# Sequence variants of a minibinder against a Vibrionaceae DUF3577 domain-containing protein

Target sequence: MSNNSNAYFDLHTTGFGYLNRVRKVVPKRGNPFYAVTIACLRGDDNEKTYIDCKVVGKEAMALFEQHQLDKIKFGQGQSTGSLSFVIGDLYLDTFTYPSNHASKPGQTGAALKGRLLRVKYLKVNQQVLFQSSNCEQQAA

Starting binder sequence (74 residues): GEEFELTDEVKERIKAAVLEAYGIDLDKENATFKNEYEAEEDYGNEMYFIVDVNDKELTVYINEYQIGIMLKDQ

Predicted structure:
């Protein structure tokens, strides 16, 4: 049968994090897709790495659509969303801030970008919405 | 570019994207574009706009390549 290990995105990053900025994206070419910024837990308390992701895994896309995550505002004082993830194609995107940017005009910025390949666990506002059935209990 | 100015061209792009993503016709629904958050935050090279339409609030992130939309019922 088909072998998903030959997938286009060989560099994989796994972890746990919080949903931010879930949005439906309309590109100039192609069909709309979901995007999300994940605050990935790392290191010690309160340390996070932000990765802005296109949602590309078919099951992940279905979860975002089924639960209409682009219609939930996530953040402090808002809804809380958390997930266990597999991100592929992690890369550093660099850009120049516009000259009228409030605090960083003309400066070079950078953002981590990736593709959300899989959601292994999804919780929104204390309600578990999905948990992978392939569970040798990695998180035990 | 359309980076940080709410021109007629930018408005037309937003209207088309909102119609495609959510089936909402901003012209028919008497939408109000707010130029409150252009270039304000750390959204990289994206403009940030709020669009009020009836009982919904759209947060729009836009650059030369794409438009991202978050929709919130009020």
């Amino acid at each position: 049968m088909s072998n998903n290990s030959n997938a286009y995105f060989d560099l994989h990053t796994t972890g746990f994090g919080y949903l931010n900025r879930v949005r439906k994206v309309v590109p100039k070419r192609g069909n709309p897709f979901y995007a999300v910024t994940i605050a990935c837990l790392r290191g010690d308390d309160n340390e996070k790495t932000y990765i802005d992701c296109k949602v590309v895994g078919k099951e992940a896309m279905a979860l975002f659509e089924q639960h209409q995550l682009d219609k939930i505002k996530f953040g402090q004082g808002q809804s809380t969303g958390s997930l266990s993830f597999v991100i592929g194609d992690l890369y550093l995107d660099t850009f120049t801030y516009p000259s009228n940017h409030a605090s960083k005009p003309g400066q070079t910025g950078a953002a981590l970008k990736g593709r959300l390949l899989r959601v292994k666990y999804l919780k929104v506002n204390q309600q578990v919405l999905f948990q992978s059935s392939n569970c040798e209990q990695q998180a035990a | 570019g359309e980076e940080f100015e709410l021109t007629d061209e930018v408005k037309e792009r937003i209207k088309a994207a909102v119609l495609e993503a959510y089936g909402i016709d901003l012209d028919k629904e008497n939408a109000t574009f707010k130029n409150e958050y252009e270039a304000e935050e750390d959204y990289g090279n994206e403009m940030y706009f709020i669009v009020d339409v009836n009982d919904k609030e759209l947060t729009v992130y836009i650059n030369e390549y794409q438009i991202g939309i978050m929709l919130k019922d009020q």

In the starting model, binder strand 4 and the preceding loop lay along the edge of a target strand. Binder Tyr65, Ile67 and Ile69 formed backbone hydrogen bonds with target Lys28, Val26 and Lys24, respectively, and binder Leu71 paired similarly with target Asp70. Binder helix 1 covered target Lys24, Val26 and Pro32, while the loop spanning binder residues 39 to 46 reached target Arg21 and the segment from Phe95 to Lys104.

All structures, and all gains, losses and neutral effects, were computational estimates rather than measurements. Each variant was made from the best binder so far, termed the parent sequence.

## 1. p.Phe4Tyr and p.Met70Glu

What p.Phe4Tyr with p.Met70Glu did to predicted binding was essentially nothing. Binder loop residue 4 exchanged packing against target Pro98 for a backbone hydrogen bond to target Asn100. On strand 4, Met70 had rested on target Lys73, whereas Glu70 lay against target Arg23. An acid is plausible among these basic residues, but the new contacts apparently only replaced the old, and neither edit was kept.

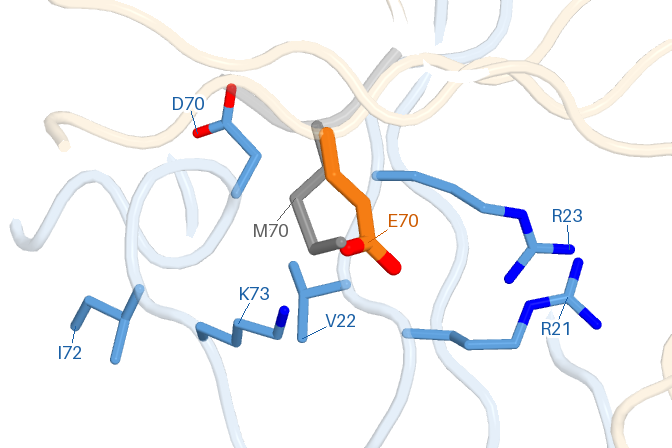
The p.Met70Glu edit near target Arg23 and Lys73, with the old side chain in gray, the new in orange and target residues in blue. Throughout, dashed lines are the polar contacts of just the one model drawn; the discussion ignores those that don't recur across predictions.

## 2. p.Glu41Arg and p.Tyr61Met

Versus the parent sequence, the variant with p.Glu41Arg and p.Tyr61Met was predicted to be a far weaker binder. Binder loop residue Glu41 had only grazed target His101, while Tyr61 on strand 3 had packed against target Arg21 and Arg23. The variant could not be placed reliably, leaving its contacts unknown. Added positive charge near a basic surface and loss of the aromatic ring were both possible causes.

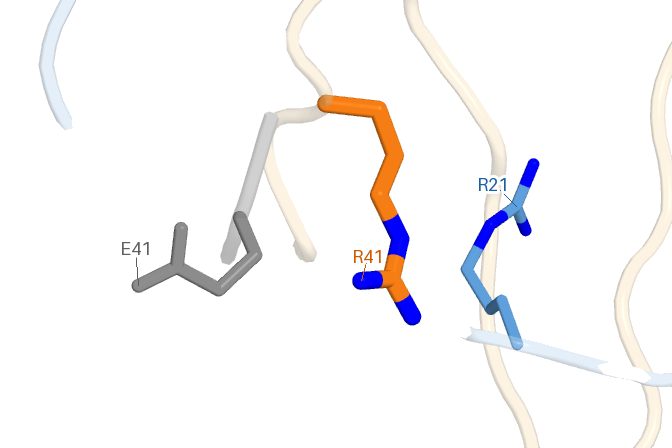
The p.Glu41Arg edit and target Arg21, with the variant superimposed on the parent's pose.

## 3. p.Asn45Ile and p.Ile67Leu

When p.Asn45Ile and p.Ile67Leu were made, modelled recognition of the target deteriorated sharply. Binder Asn45 had contacted target Phe95 from the loop, and Ile67 had paired with the backbone of target Val26. No dependable complex emerged. Leucine favors strands less than the β-branched isoleucine does, but its effect could not be separated from that of the loop edit.

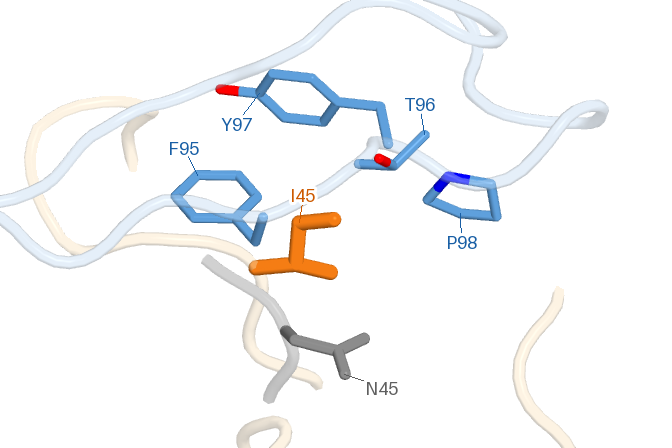
The p.Asn45Ile edit with target Phe95, Thr96, Tyr97 and Pro98.

## 4. p.Tyr61Ile and p.Glu64Asp

Once p.Tyr61Ile and p.Glu64Asp were in the sequence, predicted affinity was about unchanged. Binder Ile61 scarcely reached target Arg21 and Arg23, which the tyrosine had covered. Loop residue 64 kept its backbone hydrogen bond to target Lys28 despite the shorter side chain. Binder Tyr48 gained a hydrogen bond to target Arg21, and binder Glu41 and Asp42 settled against target Tyr50 and Tyr97, perhaps offsetting the lost ring. The parent sequence was retained.

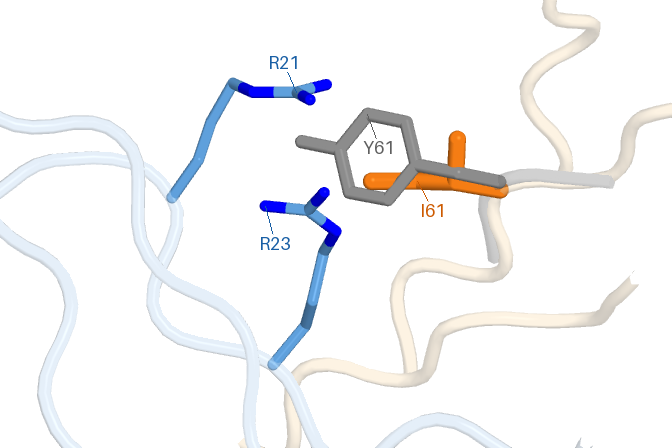
The p.Tyr61Ile edit with target Arg21 and Arg23.

## 5. p.Gly44Asn and p.Asn45Gln

With p.Gly44Asn and p.Asn45Gln on the binder, computed affinity roughly matched that of the parent sequence. Loop residue Asn44, like the glycine before it, made only glancing contacts. The longer amide of Gln45 preserved packing against target Phe95 and added a hydrogen bond to the backbone of target Thr96. This brought no evident net benefit, and the edits were not carried forward.

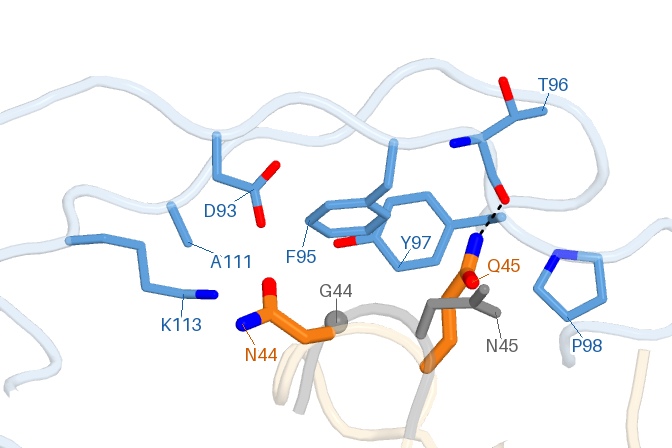
The p.Asn45Gln and p.Gly44Asn edits with target residues including Phe95, Thr96, Ala111 and Lys113.

## 6. p.Gly44Lys and p.Asn45Met

The variant with p.Gly44Lys and p.Asn45Met was expected to show much weaker binding than the parent sequence. Binder residue 44 remained marginal, and Met45 only brushed target Phe95, against which the asparagine had packed. Binder Tyr43 gained contact with target Tyr50. Because asparagine had been tolerated at position 44, losing glycine seemed an insufficient explanation; the added charge or the looser contact at position 45 may have mattered.

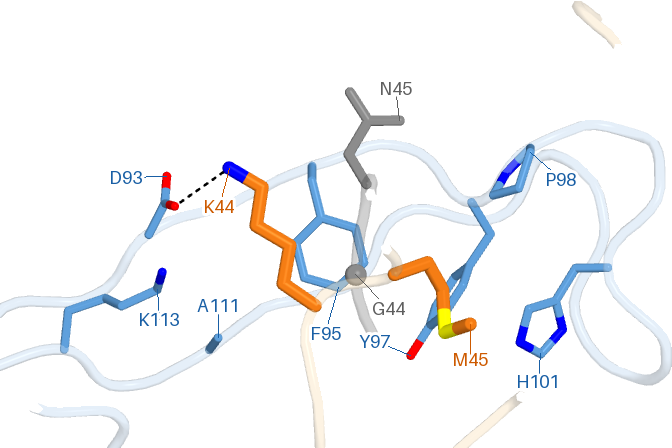
The p.Asn45Met and p.Gly44Lys edits with target residues including Phe95, Tyr97, Pro98 and Lys113.

## 7. p.Tyr22Trp, p.Glu40Asp, p.Glu41Ser and p.Ile67Leu

The combined effect of p.Tyr22Trp, p.Glu40Asp, p.Glu41Ser and p.Ile67Leu was to reduce predicted binding. On binder helix 1, Trp22 still touched target Lys71 but no longer Lys24 and, lacking the tyrosine hydroxyl, lost the hydrogen bond to target Asp70. Binder residues 40 and 41, formerly peripheral, became engaged: Asp40 packed against target His101 and hydrogen-bonded to target Ser103, and the Ser41 backbone bonded to target Tyr97. Leu67 stayed paired with target Val26.

Elsewhere, binder Tyr61 gained a hydrogen bond to target Arg23, but target Arg21 lost its partners Glu46 and Tyr61, and binder Leu71 came unpaired from target Asp70. These losses may have outweighed the gains.

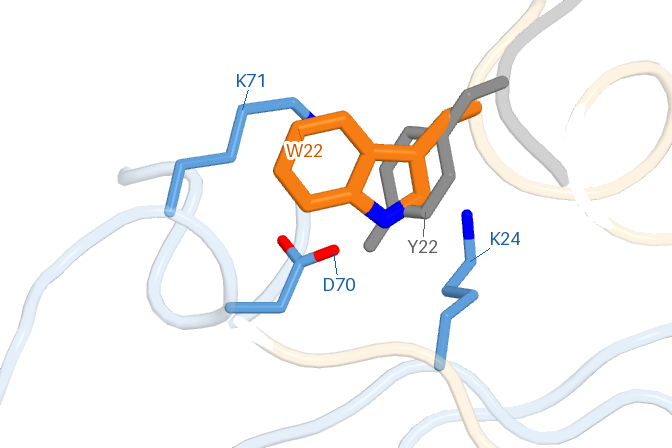
The p.Tyr22Trp edit with target Lys24, Asp70 and Lys71.

## 8. p.Ala21Gly, p.Gly44Pro, p.Glu64Phe and p.Gly68Ser

Versus the parent sequence, the variant with p.Ala21Gly, p.Gly44Pro, p.Glu64Phe and p.Gly68Ser was computed to be much the weaker binder. Binder Ala21 had packed against and hydrogen-bonded to target Lys24, and the Glu64 backbone had bonded to target Lys28. Gly44 had skimmed the region of target Phe95, and Gly68, on strand 4, target Arg23 to Val25. No trustworthy arrangement was obtained. Glycine can destabilize a helix, proline restricts a loop and serine might crowd the paired strands, but no cause was isolated.

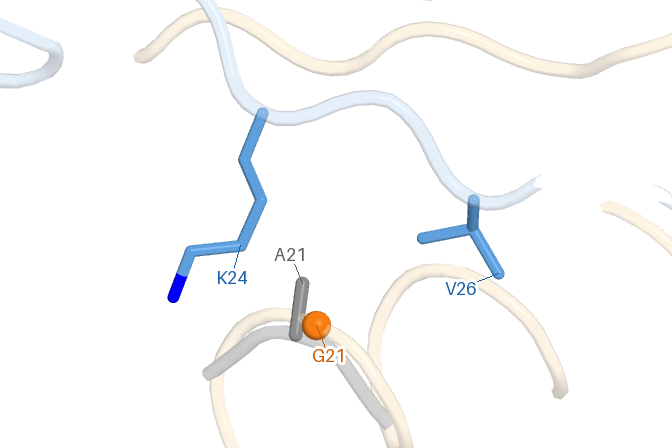
The p.Ala21Gly edit with target Lys24 and Val26.

## 9. p.Glu20Pro, p.Asn45Glu, p.Ile67Met and p.Leu71Ile

When p.Glu20Pro, p.Asn45Glu, p.Ile67Met and p.Leu71Ile were made, predicted recognition deteriorated greatly. Packing of binder residues 20 and 45 against target Pro32 and Phe95, respectively, dwindled to light contact. Met67 and Ile71 preserved their predecessors' interactions, but binder Tyr65 lost its backbone bond with target Lys28. Proline lacks the amide hydrogen used in helical bonding and may have distorted helix 1, although it was not tested alone.

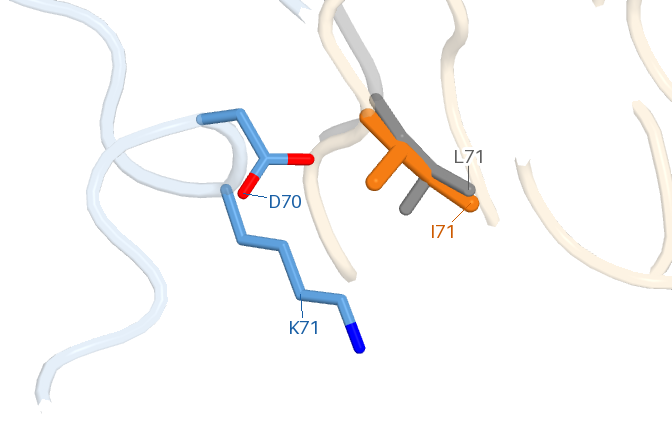
The p.Leu71Ile edit with target Asp70 and Lys71.

## 10. p.Glu40Asp, p.Glu41Phe, p.Gly44Asn and p.Ile69Ser

Once p.Glu40Asp, p.Glu41Phe, p.Gly44Asn and p.Ile69Ser were in the sequence, modelled affinity was far lower. Among the previously marginal loop positions, Asp40 stayed so, the Phe41 backbone bonded to target Tyr97, and Asn44 hydrogen-bonded to target Asp52. Ser69 remained paired with target Lys24.

Packing shifted elsewhere: binder Tyr22 left target Lys71, binder Tyr43 moved from target Arg21 to Tyr50, and binder Glu20 and Met70 picked up target Val26 and Val22. The contacts did not clearly explain so large a decline, though a small polar residue at 69 may have removed hydrophobic support from strand 4.

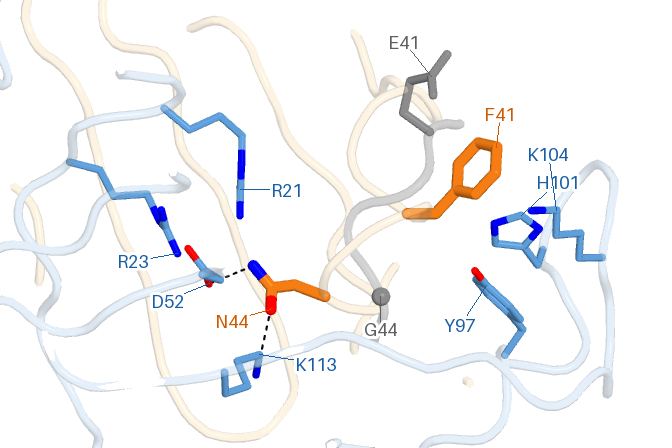
The p.Gly44Asn and p.Glu41Phe edits with target residues including Arg21, Asp52 and Tyr97.

## 11. p.Asp42Ala and p.Glu57Met

With p.Asp42Ala and p.Glu57Met on the binder, predicted affinity stayed close to that of the parent sequence. Ala42 gave up a hydrogen bond to target Tyr97 and a salt bridge with target Lys104, and only grazed target Ala111. On strand 3, residue 57 lost its faint contact with target Lys73. The polar bonds of Asp42 apparently contributed little, as can happen where water competes for them. Neither edit was adopted.

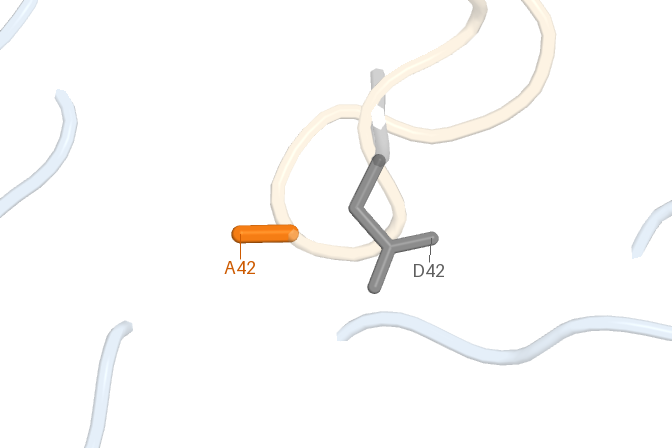
The p.Asp42Ala edit, with the parent binder superimposed on the new pose and no target residue near enough to draw.

## 12. p.Tyr43Val and p.Ile69Leu

The variant with p.Tyr43Val and p.Ile69Leu was expected to show stronger binding, and it became the parent sequence. Binder loop residue Val43 packed against target Arg21 as the tyrosine had, and Leu69 maintained the backbone bond with target Lys24. These preserved contacts did not account for the gain. Leucine may have fitted better on strand 4 while keeping it hydrophobic, but neither edit could be credited separately.

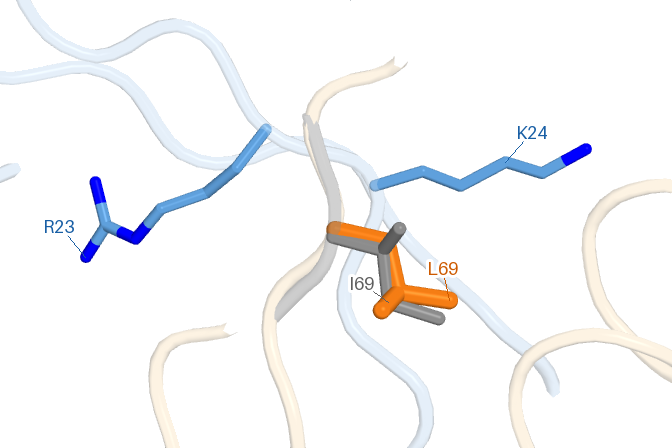
The p.Ile69Leu edit with target Arg23 and Lys24.

## 13. p.Gly1Ala, p.Glu40Ser, p.Glu57Asp and p.Leu71Met

What p.Gly1Ala, p.Glu40Ser, p.Glu57Asp and p.Leu71Met did to computed binding, relative to the new parent sequence, was reduce it. Binder residue 1 went from brushing target Ser99 to resting on target Thr96. Residue 40 still lacked a stable partner, and Asp57 lost the slight contact with target Lys73. Met71 stayed paired with target Asp70 but ceased packing against target Lys71, whose backbone now bonded to binder Asp73. Binder Met70 also lost the contact with target Arg21 present in this parent. Reduced packing along strand 4 was one possible explanation.

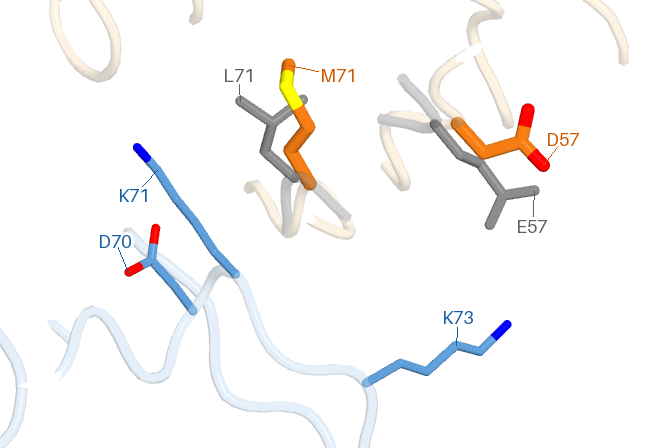
The p.Leu71Met and p.Glu57Asp edits with target Asp70, Lys71 and Lys73.

## 14. p.Val43Tyr, p.Tyr61Trp, p.Met70Ser and p.Leu71Met

Versus the parent sequence, the variant with p.Val43Tyr, p.Tyr61Trp, p.Met70Ser and p.Leu71Met was predicted to be the stronger binder, and all four edits were carried forward. The restored Tyr43 still lay against target Arg21, and Trp61 against target Arg21 and Arg23. Ser70 relinquished the methionine's packing with target Arg21 and Lys73, only skimming target Val22 and Asp70. Here Met71 retained both the bond to target Asp70 and the contact with target Lys71, while binder Asn45 left target Phe95.

The broad indole of tryptophan suits stacking with arginine, and the smaller residue 70 may have made room for it, but the individual contributions were unresolved.

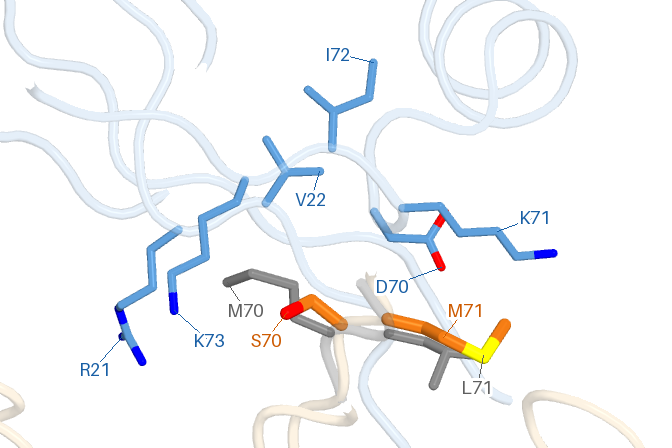
The p.Met70Ser and p.Leu71Met edits with target residues including Arg21, Asp70, Lys71 and Lys73.

## 15. p.Glu2Pro and p.Glu64Asp

When p.Glu2Pro and p.Glu64Asp were made, modelled recognition continued essentially unaltered. Near the binder's N terminus, Pro2 lost the glutamate's contact with target Asn100. Asp64 again preserved the backbone bond to target Lys28, and binder Asn45 regained target Phe95. Either acid thus seemed adequate at position 64, and the parent sequence stood.

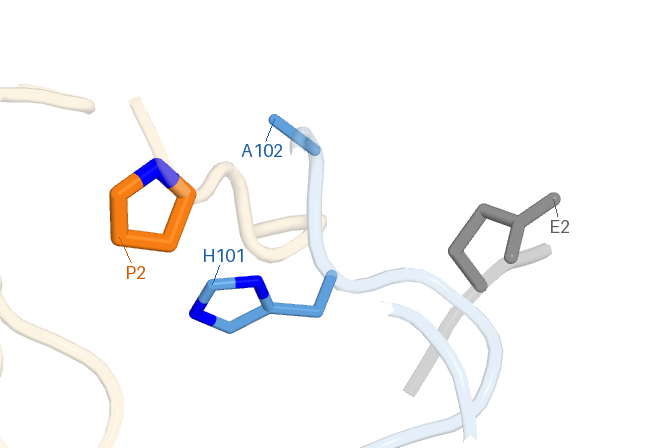
The p.Glu2Pro edit with target His101 and Ala102, with the parent binder superimposed on the new pose.

## 16. p.Glu3Arg, p.Arg13Tyr, p.Glu46Ile and p.Tyr48Leu

Once p.Glu3Arg, p.Arg13Tyr, p.Glu46Ile and p.Tyr48Leu were in the sequence, predicted affinity was much lower. Light contacts became firmer as binder Arg3 packed against target Pro98 and Asn100, and Tyr13 on helix 1 against target Lys28. Binder Asn45 also reached target Pro98. However, Ile46 could not form the loop's salt bridge with target Arg21, and Leu48 on strand 2 lost a faint contact with target Lys73. Removing the charge partner of Arg21 from an increasingly positive loop was a plausible, unisolated cause.

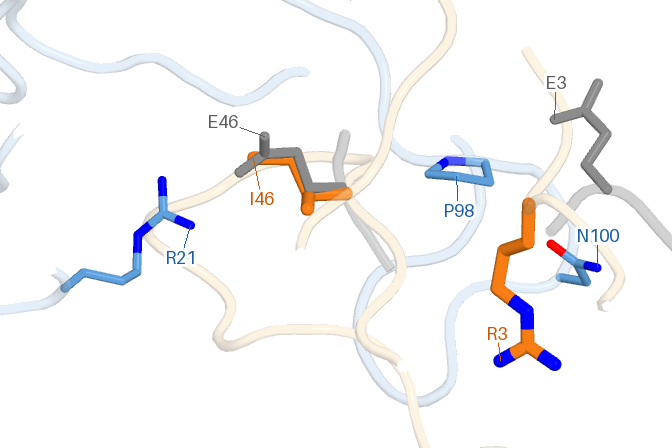
The p.Glu3Arg and p.Glu46Ile edits with target Arg21, Pro98 and Asn100.

## Final design and target preferences

Variant 14 was the best design, with stronger predicted binding than the start and a confidently modelled interface. Its net edits were p.Tyr61Trp, p.Ile69Leu, p.Met70Ser and p.Leu71Met.

Final binder sequence: GEEFELTDEVKERIKAAVLEAYGIDLDKENATFKNEYEAEEDYGNEMYFIVDVNDKELTVWINEYQIGLSMKDQ

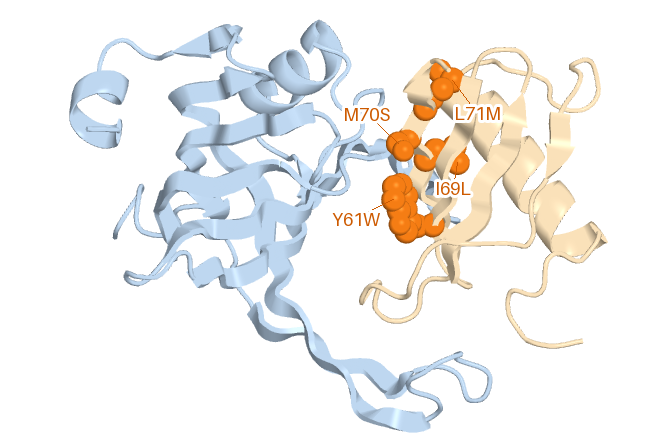
The final complex, with the target in pale blue, the binder in pale orange and side chains differing from the start as orange spheres.

The predictions favored backbone pairing of binder positions 65, 67, 69 and 71 with target Lys28, Val26, Lys24 and Asp70, with hydrophobic side chains along the strand: isoleucine at 67, leucine at 69, and leucine or methionine at 71. On helix 1, they favored keeping the small Ala21 against target Lys24 and Tyr22 hydrogen-bonded to target Asp70. Around target Arg21 and Arg23, the preferred binder combination was tryptophan at 61, glutamate at 46, and tyrosine or valine at 43. Binder positions 2, 4, 42 and 70 tolerated the changes tried.

The predictions disfavored variants that put proline or glycine in helix 1, placed serine at 69, replaced Ile67 or Glu41, removed the Glu46 salt bridge, or added positive charge to the central loop. Because every variant combined edits, each positional preference remained an inference.